Design review of a nanobody against an integron-associated effector binding domain

The target is an integron-associated effector binding protein domain-containing protein from Bacillota, possibly a single domain of it. All structures and outcomes here come from computation, with nothing measured by experiment.

Target sequence: MQTIIIVLDPGELVNPDLDLRYCVPDRIAELTNDSIRDNGYDYIDTEEHKPGPLMGIWLETEDAGENWPAVLNILQMEKFRGNDLSKSAKIYISDHEADDIENCVLVYPQ

Starting nanobody, numbered sequentially along the chain: QVQLQESGGGLVQAGGSLRLSCAASGSISDAIAVGWYRQAPGKQREFVAISLLGYTNYAGSVKGRFTISRDNAKNTVYLQMNSLEPEDTAVYYCNVDLNMRDYWGQGTQVTVSA

Co-folded model of the target and the binder:
């Protein structure tokens, strides 16, 4: 299984509701017929980023390089808890199971 | 495994203040996130405030009026609510993310009269 990680900055959100940890991956799985599935969440605490930690949503799929544009499209098409997540989210991918962004490639923005 | 109990709700006139408490049955010092949510009758539960690794964020409608805090020695999370408005009327729930599990309280009613 390969990895897609959506990284959210609560400071950039109009409504930094922690339910995003659940409703975002649930909706992605629904819209992709489980080809992209929820693989949990974690918090990313880097000293470079202030005023606080980031929130990471892990997704699993068979081909992250092929499937990550569908994730971006969903974030662009729908608001989640009143947020347009595409405005500030970052998307990382890996061709293997990755536990952190250090072993992933940033694909969005860019 | 951790139980949360809110208190401090009640009836208050607009412009008044309340302090909600959320007492935990065990240690919450390792909780990554603590938060407050509210639900008015017939509406979905909505975000009010979080403290994530000590960094706080608020819903726009309460920013500047509400303050989240916690006292780890007392295993308690607080919500100080000032300048209350009738639109703040709801059941308020506390939430703790401990060991990547969410724990929720039973809620406490806040009613703000005009």
């Amino acid at each position: 299984m390969q990895t897609i990680i959506i990284v959210l900055d609560p400071g950039e959100l109009v409504n930094p509701d922690l339910d995003l940890r659940y409703c975002v991956p649930d909706r992605i799985a629904e819209l992709t017929n489980d080809s992209i599935r929820d693989n949990g969440y974690d918090y990313i605490d880097t000293e470079e980023h202030k005023p606080g930690p980031l929130m990471g949503i892990w997704l699993e799929t068979e081909d992250a390089g092929e499937n990550w544009p569908a994730v971006l499209n969903i974030l662009q098409m729908e608001k989640f808890r009143g947020n347009d997540l595409s405005k500030s989210a970052k998307i990382y991918i890996s061709d293997h199971e990755a536990d952190d962004i250090e072993n992933c490639v940033l694909v969005y923005p860019q | 495994q951790v139980q949360l109990q809110e208190s401090g709700g009640g009836l208050v006139q607009a412009g008044g203040s309340l302090r909600l408490s959320c007492a935990a049955s065990g240690s919450i010092s390792d909780a990554i996130a603590v938060g407050w949510y509210r639900q008015a009758p017939g509406k979905q539960r909505e975000f009010v405030a979080i403290s994530l690794l000590g960094y706080t964020n608020y819903a726009g409608s309460v920013k500047g009026r509400f303050t989240i805090s916690r006292d780890n020695a007392k295993n308690t999370v607080y919500l100080q609510m000032n300048s209350l408005e009738p639109e703040d009327t709801a059941v308020y729930y506390c939430n703790v993310d401990l060991n990547m599990r969410d724990y929720w309280g039973q809620g406490t009613q806040v009613t703000v009269s005009a």

In the starting model, the binder's CDR3 anchors around target Arg21: Asp97 and Asp102 form salt bridges with it, Asp97 hydrogen-bonds to target Tyr41 and Tyr43, and Asp102 to target Tyr22. Binder Met100 lies against target Tyr41 and Tyr43, and Ile32 of CDR1 also meets Tyr43. CDR2 covers the target's Pro51–Pro53 loop and, with framework Tyr37 and Phe47, its Asn15–Leu18 stretch. Each round alters the incumbent, the best design so far.

Round 1. If I32Q goes ahead, the incumbent is predicted to be outperformed as a binder. In CDR1, Gln32 rests against target Tyr43 as isoleucine does, while framework Arg45 gains a salt bridge with target Asp19. A polar amide may suit this spot, but the local contacts do not explain the gain. I32Q is carried forward.

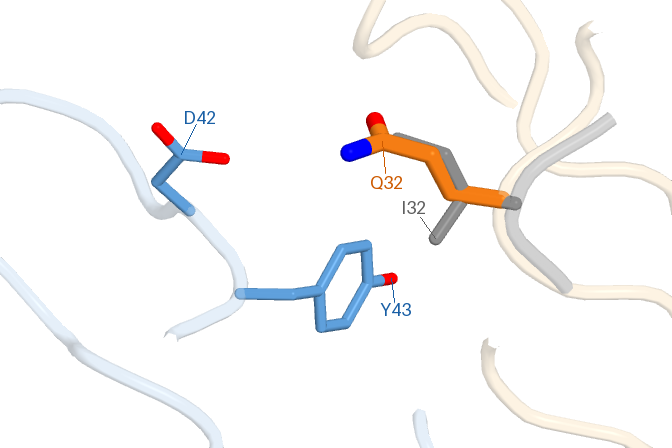
I32Q beside target Asp42 and Tyr43, with the old side chain in gray, the new one in orange and target residues in blue. Throughout, dashed lines are the polar contacts of just the one model drawn; the text goes by what most predictions agree on, which may be fewer bonds.

Round 2. Against the target, the L52R, Y55N, N57D variant is predicted to perform far worse than the incumbent. It cannot be placed reliably. In the incumbent's CDR2, Leu52 meets target Tyr43 and Pro53, Tyr55 covers target Pro51 to Pro53, and Asn57 touches target Pro16. More polar groups plausibly suit these rings poorly, though no single substitution can be blamed.

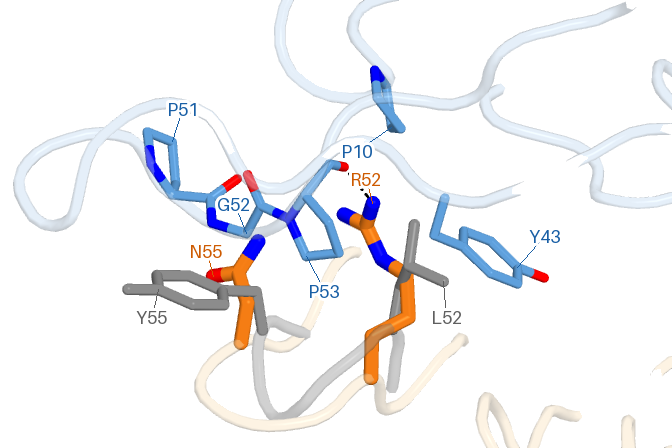
L52R and Y55N with target Pro10, Tyr43, Pro51, Gly52 and Pro53.

Round 3. With M100L, the modelled association seems to hold. Leucine keeps this CDR3 position against target Tyr41 and Tyr43, adds contact with target Asp42 and makes a backbone hydrogen bond to Tyr41. The additions bring no clear benefit, suggesting that either hydrophobic side chain serves. Met100 stays.

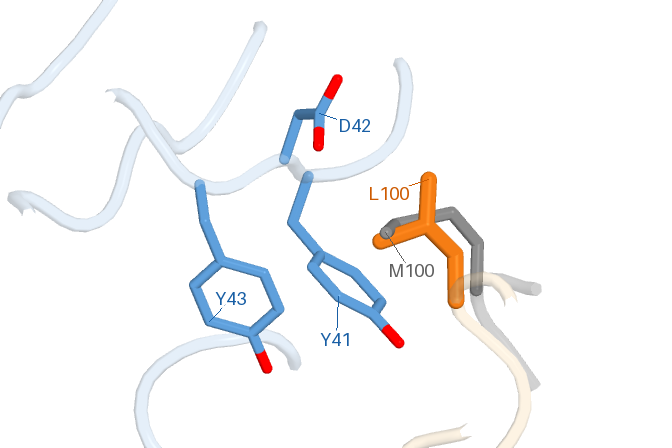
M100L with target Tyr41, Asp42 and Tyr43.

Round 4. Predicted engagement of the target by the Y55F variant is essentially unchanged. Phenylalanine covers target Pro51, Gly52 and Pro53 just as tyrosine does, so the ring probably does the work and the hydroxyl is dispensable. The incumbent keeps Tyr55.

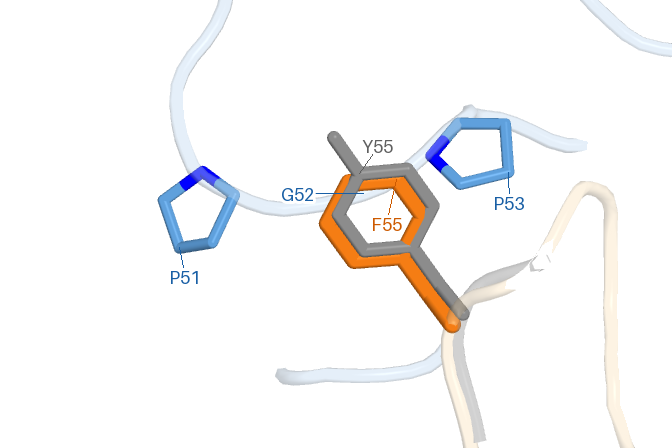
Y55F with target Pro51, Gly52 and Pro53.

Round 5. For I50V, Y55S and D97G together, the computed call is far worse. No dependable binding mode emerges. The substitutions shorten the side chain on target Leu18, remove the ring over the target's Pro51 loop, and delete the carboxylate linking target Arg21, Tyr41 and Tyr43. Any of these losses could matter, and the incumbent stands.

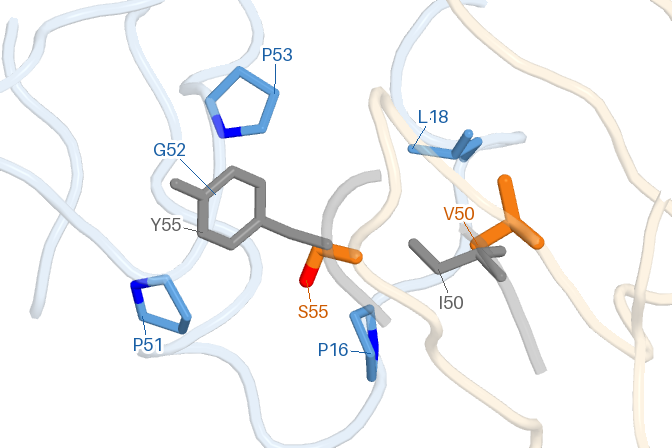
Y55S and I50V with target Pro16, Leu18, Pro51, Gly52 and Pro53.

Round 6. If L52D goes ahead, the incumbent is expected to remain the better binder by a wide margin. This substitution alone leaves the placement uncertain. Binder Leu52 lies against target Tyr43 and Pro53, where aspartate would offer less nonpolar surface and probably pay to bury its charge.

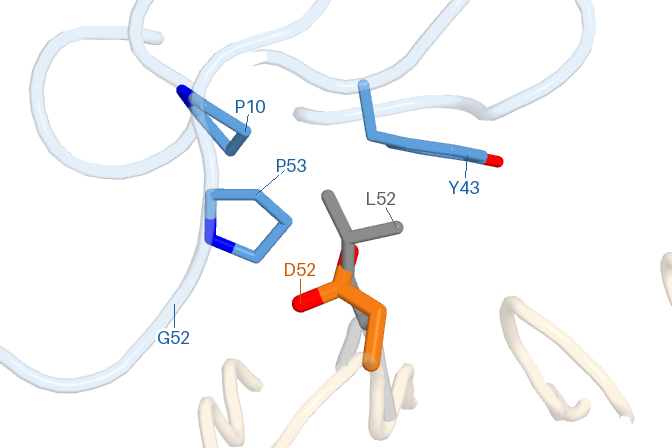
L52D with target Pro10, Tyr43, Gly52 and Pro53.

Round 7. Against the target, the Y55F, N57D, M100L variant is predicted to perform better than the incumbent. Phe55 shifts from the target's Pro51 loop to its Pro10 and Gly11, Asp57 keeps the contact with target Pro16, and Leu100 repeats the contacts of round 3. Binder Leu52 also reaches target Pro10, while binder Leu53 leaves target Asp45. Y55F and M100L are each neutral alone, so the gain may come from N57D or from the combination. All three are carried forward.

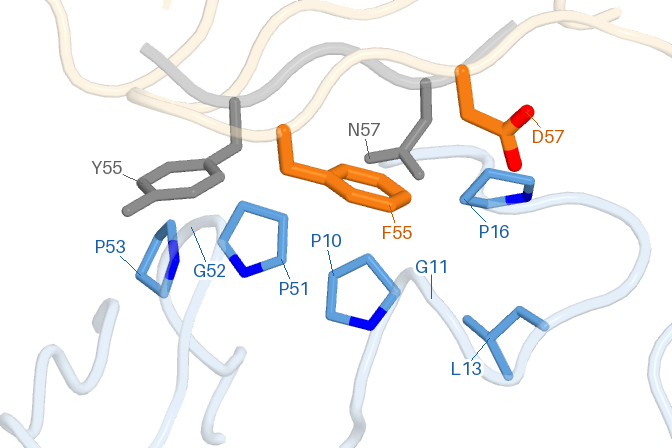
Y55F and N57D with target Pro10, Gly11, Leu13, Pro16, Pro51, Gly52 and Pro53.

Round 8. With F55L, D57I and D97V, the modelled association seems to deteriorate sharply. The variant has no trustworthy placement. It gives up the aromatic ring on target Pro10 and Gly11 and the small polar group by target Pro16. Valine also cannot supply Asp97's bonds to target Arg21, Tyr41 and Tyr43, a plausible but unisolated cause.

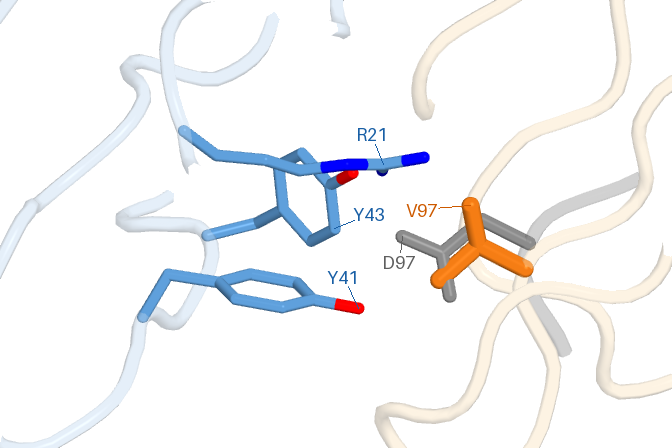
D97V with target Arg21, Tyr41 and Tyr43.

Round 9. Predicted engagement of the target by the F55G variant falls steeply. Phe55 lies against target Pro10 and Gly11, whereas glycine keeps no consistent contact. Taken with round 4, this suggests that the position needs a substantial side chain, with aromatic rings fitting well against proline.

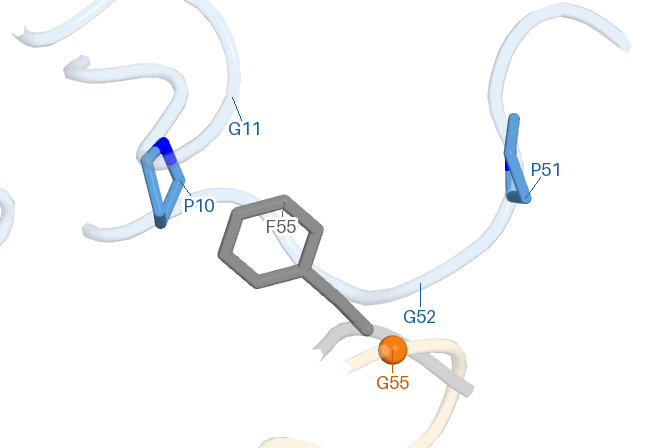
F55G with target Pro10, Gly11, Pro51 and Gly52.

Round 10. For D57E, the computed call is worse. Both binder side chains touch target Pro16 and carry the same charge, so the contacts offer no explanation. The extra methylene may simply position the carboxylate less well. Asp57 stays.

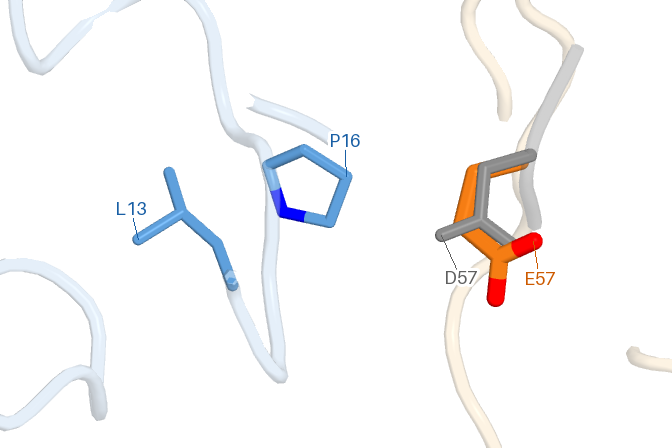
D57E with target Leu13 and Pro16.

Round 11. If I50F goes ahead, the incumbent is expected to remain the better binder. Ile50 in CDR2 meets target Leu18, and phenylalanine extends to target Pro10 and Pro16 as well. Binder Tyr37 gains a hydrogen bond to target Asp17 and contact with Asp19, and binder Phe55 picks up target Gly52. However, binder Leu52 and Phe55 both lose target Pro10, and binder Phe47 loses target Asn15. The larger ring appears to displace useful neighbours.

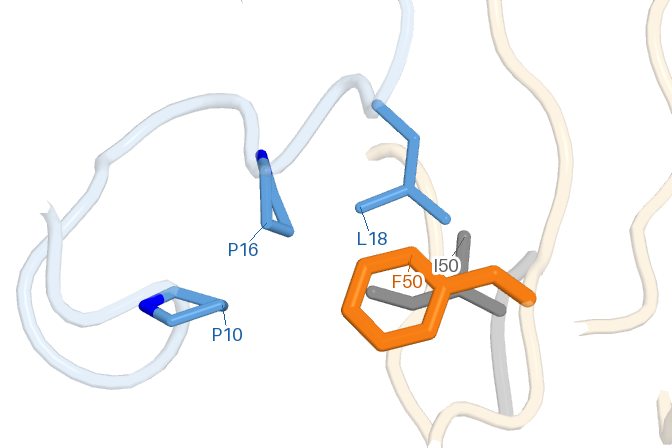
I50F with target Pro10, Pro16 and Leu18.

Round 12. Against the target, the L52S, G54Y, D97S variant is predicted to perform far worse than the incumbent. Its position on the target is unresolved. Serine removes the nonpolar bulk of Leu52 from target Pro10 and Pro53, tyrosine adds bulk where Gly54 only grazes target Pro51 and Gly52, and Ser97 cannot form a salt bridge with target Arg21. Their effects cannot be separated.

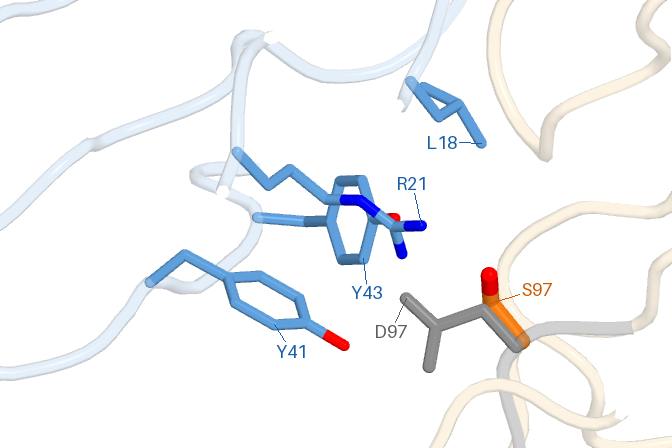
D97S, with the variant laid onto the earlier design's pose, beside target Leu18, Arg21, Tyr41 and Tyr43.

Round 13. With L100A, the modelled association seems to deteriorate greatly. Alanine retains the backbone hydrogen bond to target Tyr41 but loses the packing against target Tyr41, Asp42 and Tyr43. Since methionine and leucine both serve here, hydrophobic bulk appears to be what counts.

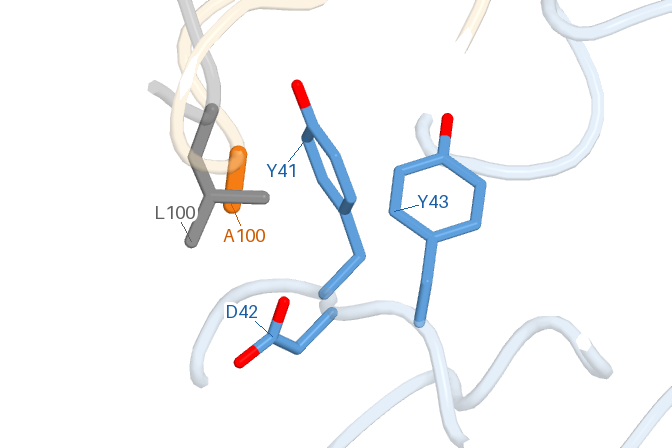
L100A with target Tyr41, Asp42 and Tyr43.

Round 14. Predicted engagement of the target by the Q32I, D57N, R101V variant weakens. The contacts are unchanged and do not explain it: binder position 32 still meets target Tyr43, 57 still meets target Pro16, and 101 in CDR3 only brushes target Tyr41. The result fits the earlier gains with Gln32 and Asp57, but it isolates neither, and R101V may contribute. The incumbent stands.

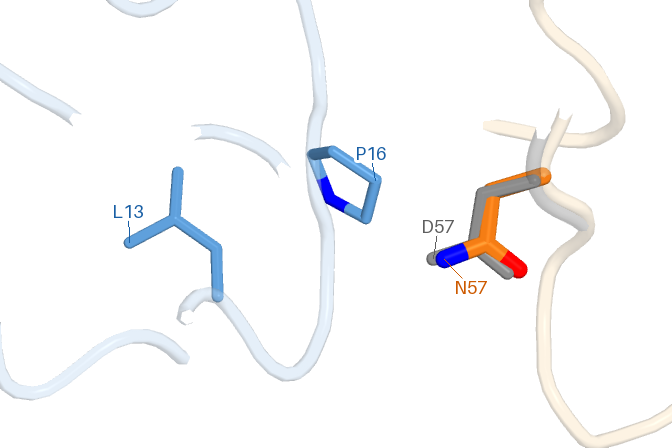
D57N with target Leu13 and Pro16.

Round 15. For L53G, the computed call is better. Leu53 in CDR2 only skims target Gly52 and Pro53, and glycine still skims Pro53, so little is sacrificed. Neighbouring Gly54 gains a backbone-to-backbone hydrogen bond with target Pro51. Glycine's flexibility probably lets the loop settle into this pairing. L53G is carried forward.

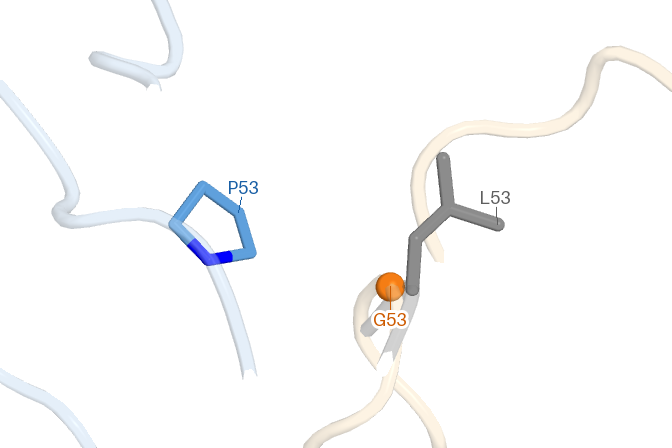
L53G with target Pro53.

Round 16. If L52Y goes ahead, the incumbent is expected to remain by far the better binder. Tyrosine keeps leucine's contacts with target Pro10, Tyr43 and Pro53, adds target Leu18, and hydrogen-bonds to the backbone of target Pro53, Leu54 and Met55. Binder Arg45 loses its backbone hydrogen bond to target Arg81. These contacts hardly account for so large a drop, although the ring may be too big for the site and shift the binder.

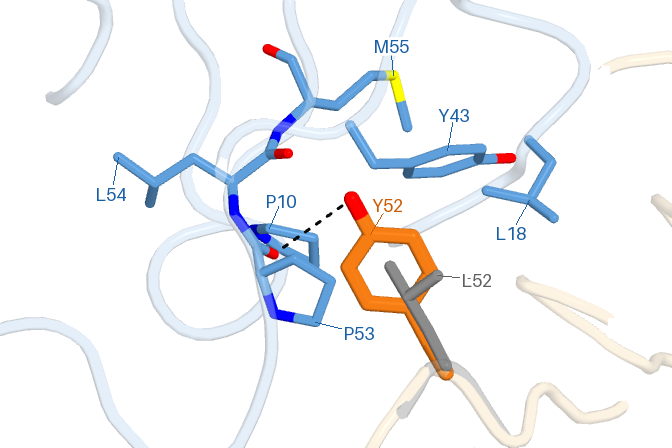
L52Y with target Pro10, Leu18, Tyr43, Pro53, Leu54 and Met55.

The best design overall comes from round 15 and carries I32Q, L53G, Y55F, N57D and M100L. Its interface is modelled with confidence, and it is predicted to bind far better than the start.

Final sequence: QVQLQESGGGLVQAGGSLRLSCAASGSISDAQAVGWYRQAPGKQREFVAISLGGFTDYAGSVKGRFTISRDNAKNTVYLQMNSLEPEDTAVYYCNVDLNLRDYWGQGTQVTVSA

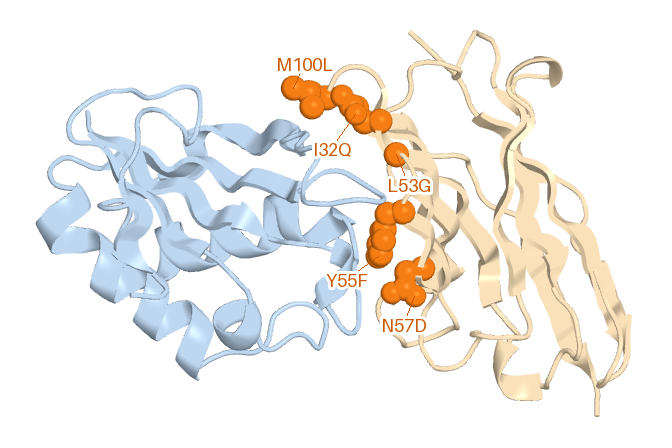
The whole final complex, with the target in pale blue, the binder in pale orange and the side chains that differ from the start as orange spheres.

For this target, the predictions favor a binder that pairs an acidic anchor with well-fitted hydrophobic side chains. In CDR3, Asp97 and Asp102 engage target Arg21 and the nearby tyrosines, though Asp97 is replaced only alongside other substitutions and Asp102 is untested. Position 100 wants leucine or methionine against target Tyr41 and Tyr43, and glutamine is preferred to isoleucine at 32. The framework adds Tyr37 and Phe47 along target Asn15 to Leu18, and Arg45 at target Asp19 and Arg81.

In CDR2, the predictions favor Ile50 on target Leu18, Leu52 among target Pro10, Tyr43 and Pro53, and an aromatic ring at 55 against the target's prolines. Glycine at 53 appears to help the backbone pair with target Pro51, and aspartate beats glutamate at 57. The changes to avoid are stripping the side chain at 55 or 100, putting aspartate at 52, and enlarging 50 or 52 to an aromatic ring, even when that adds contacts.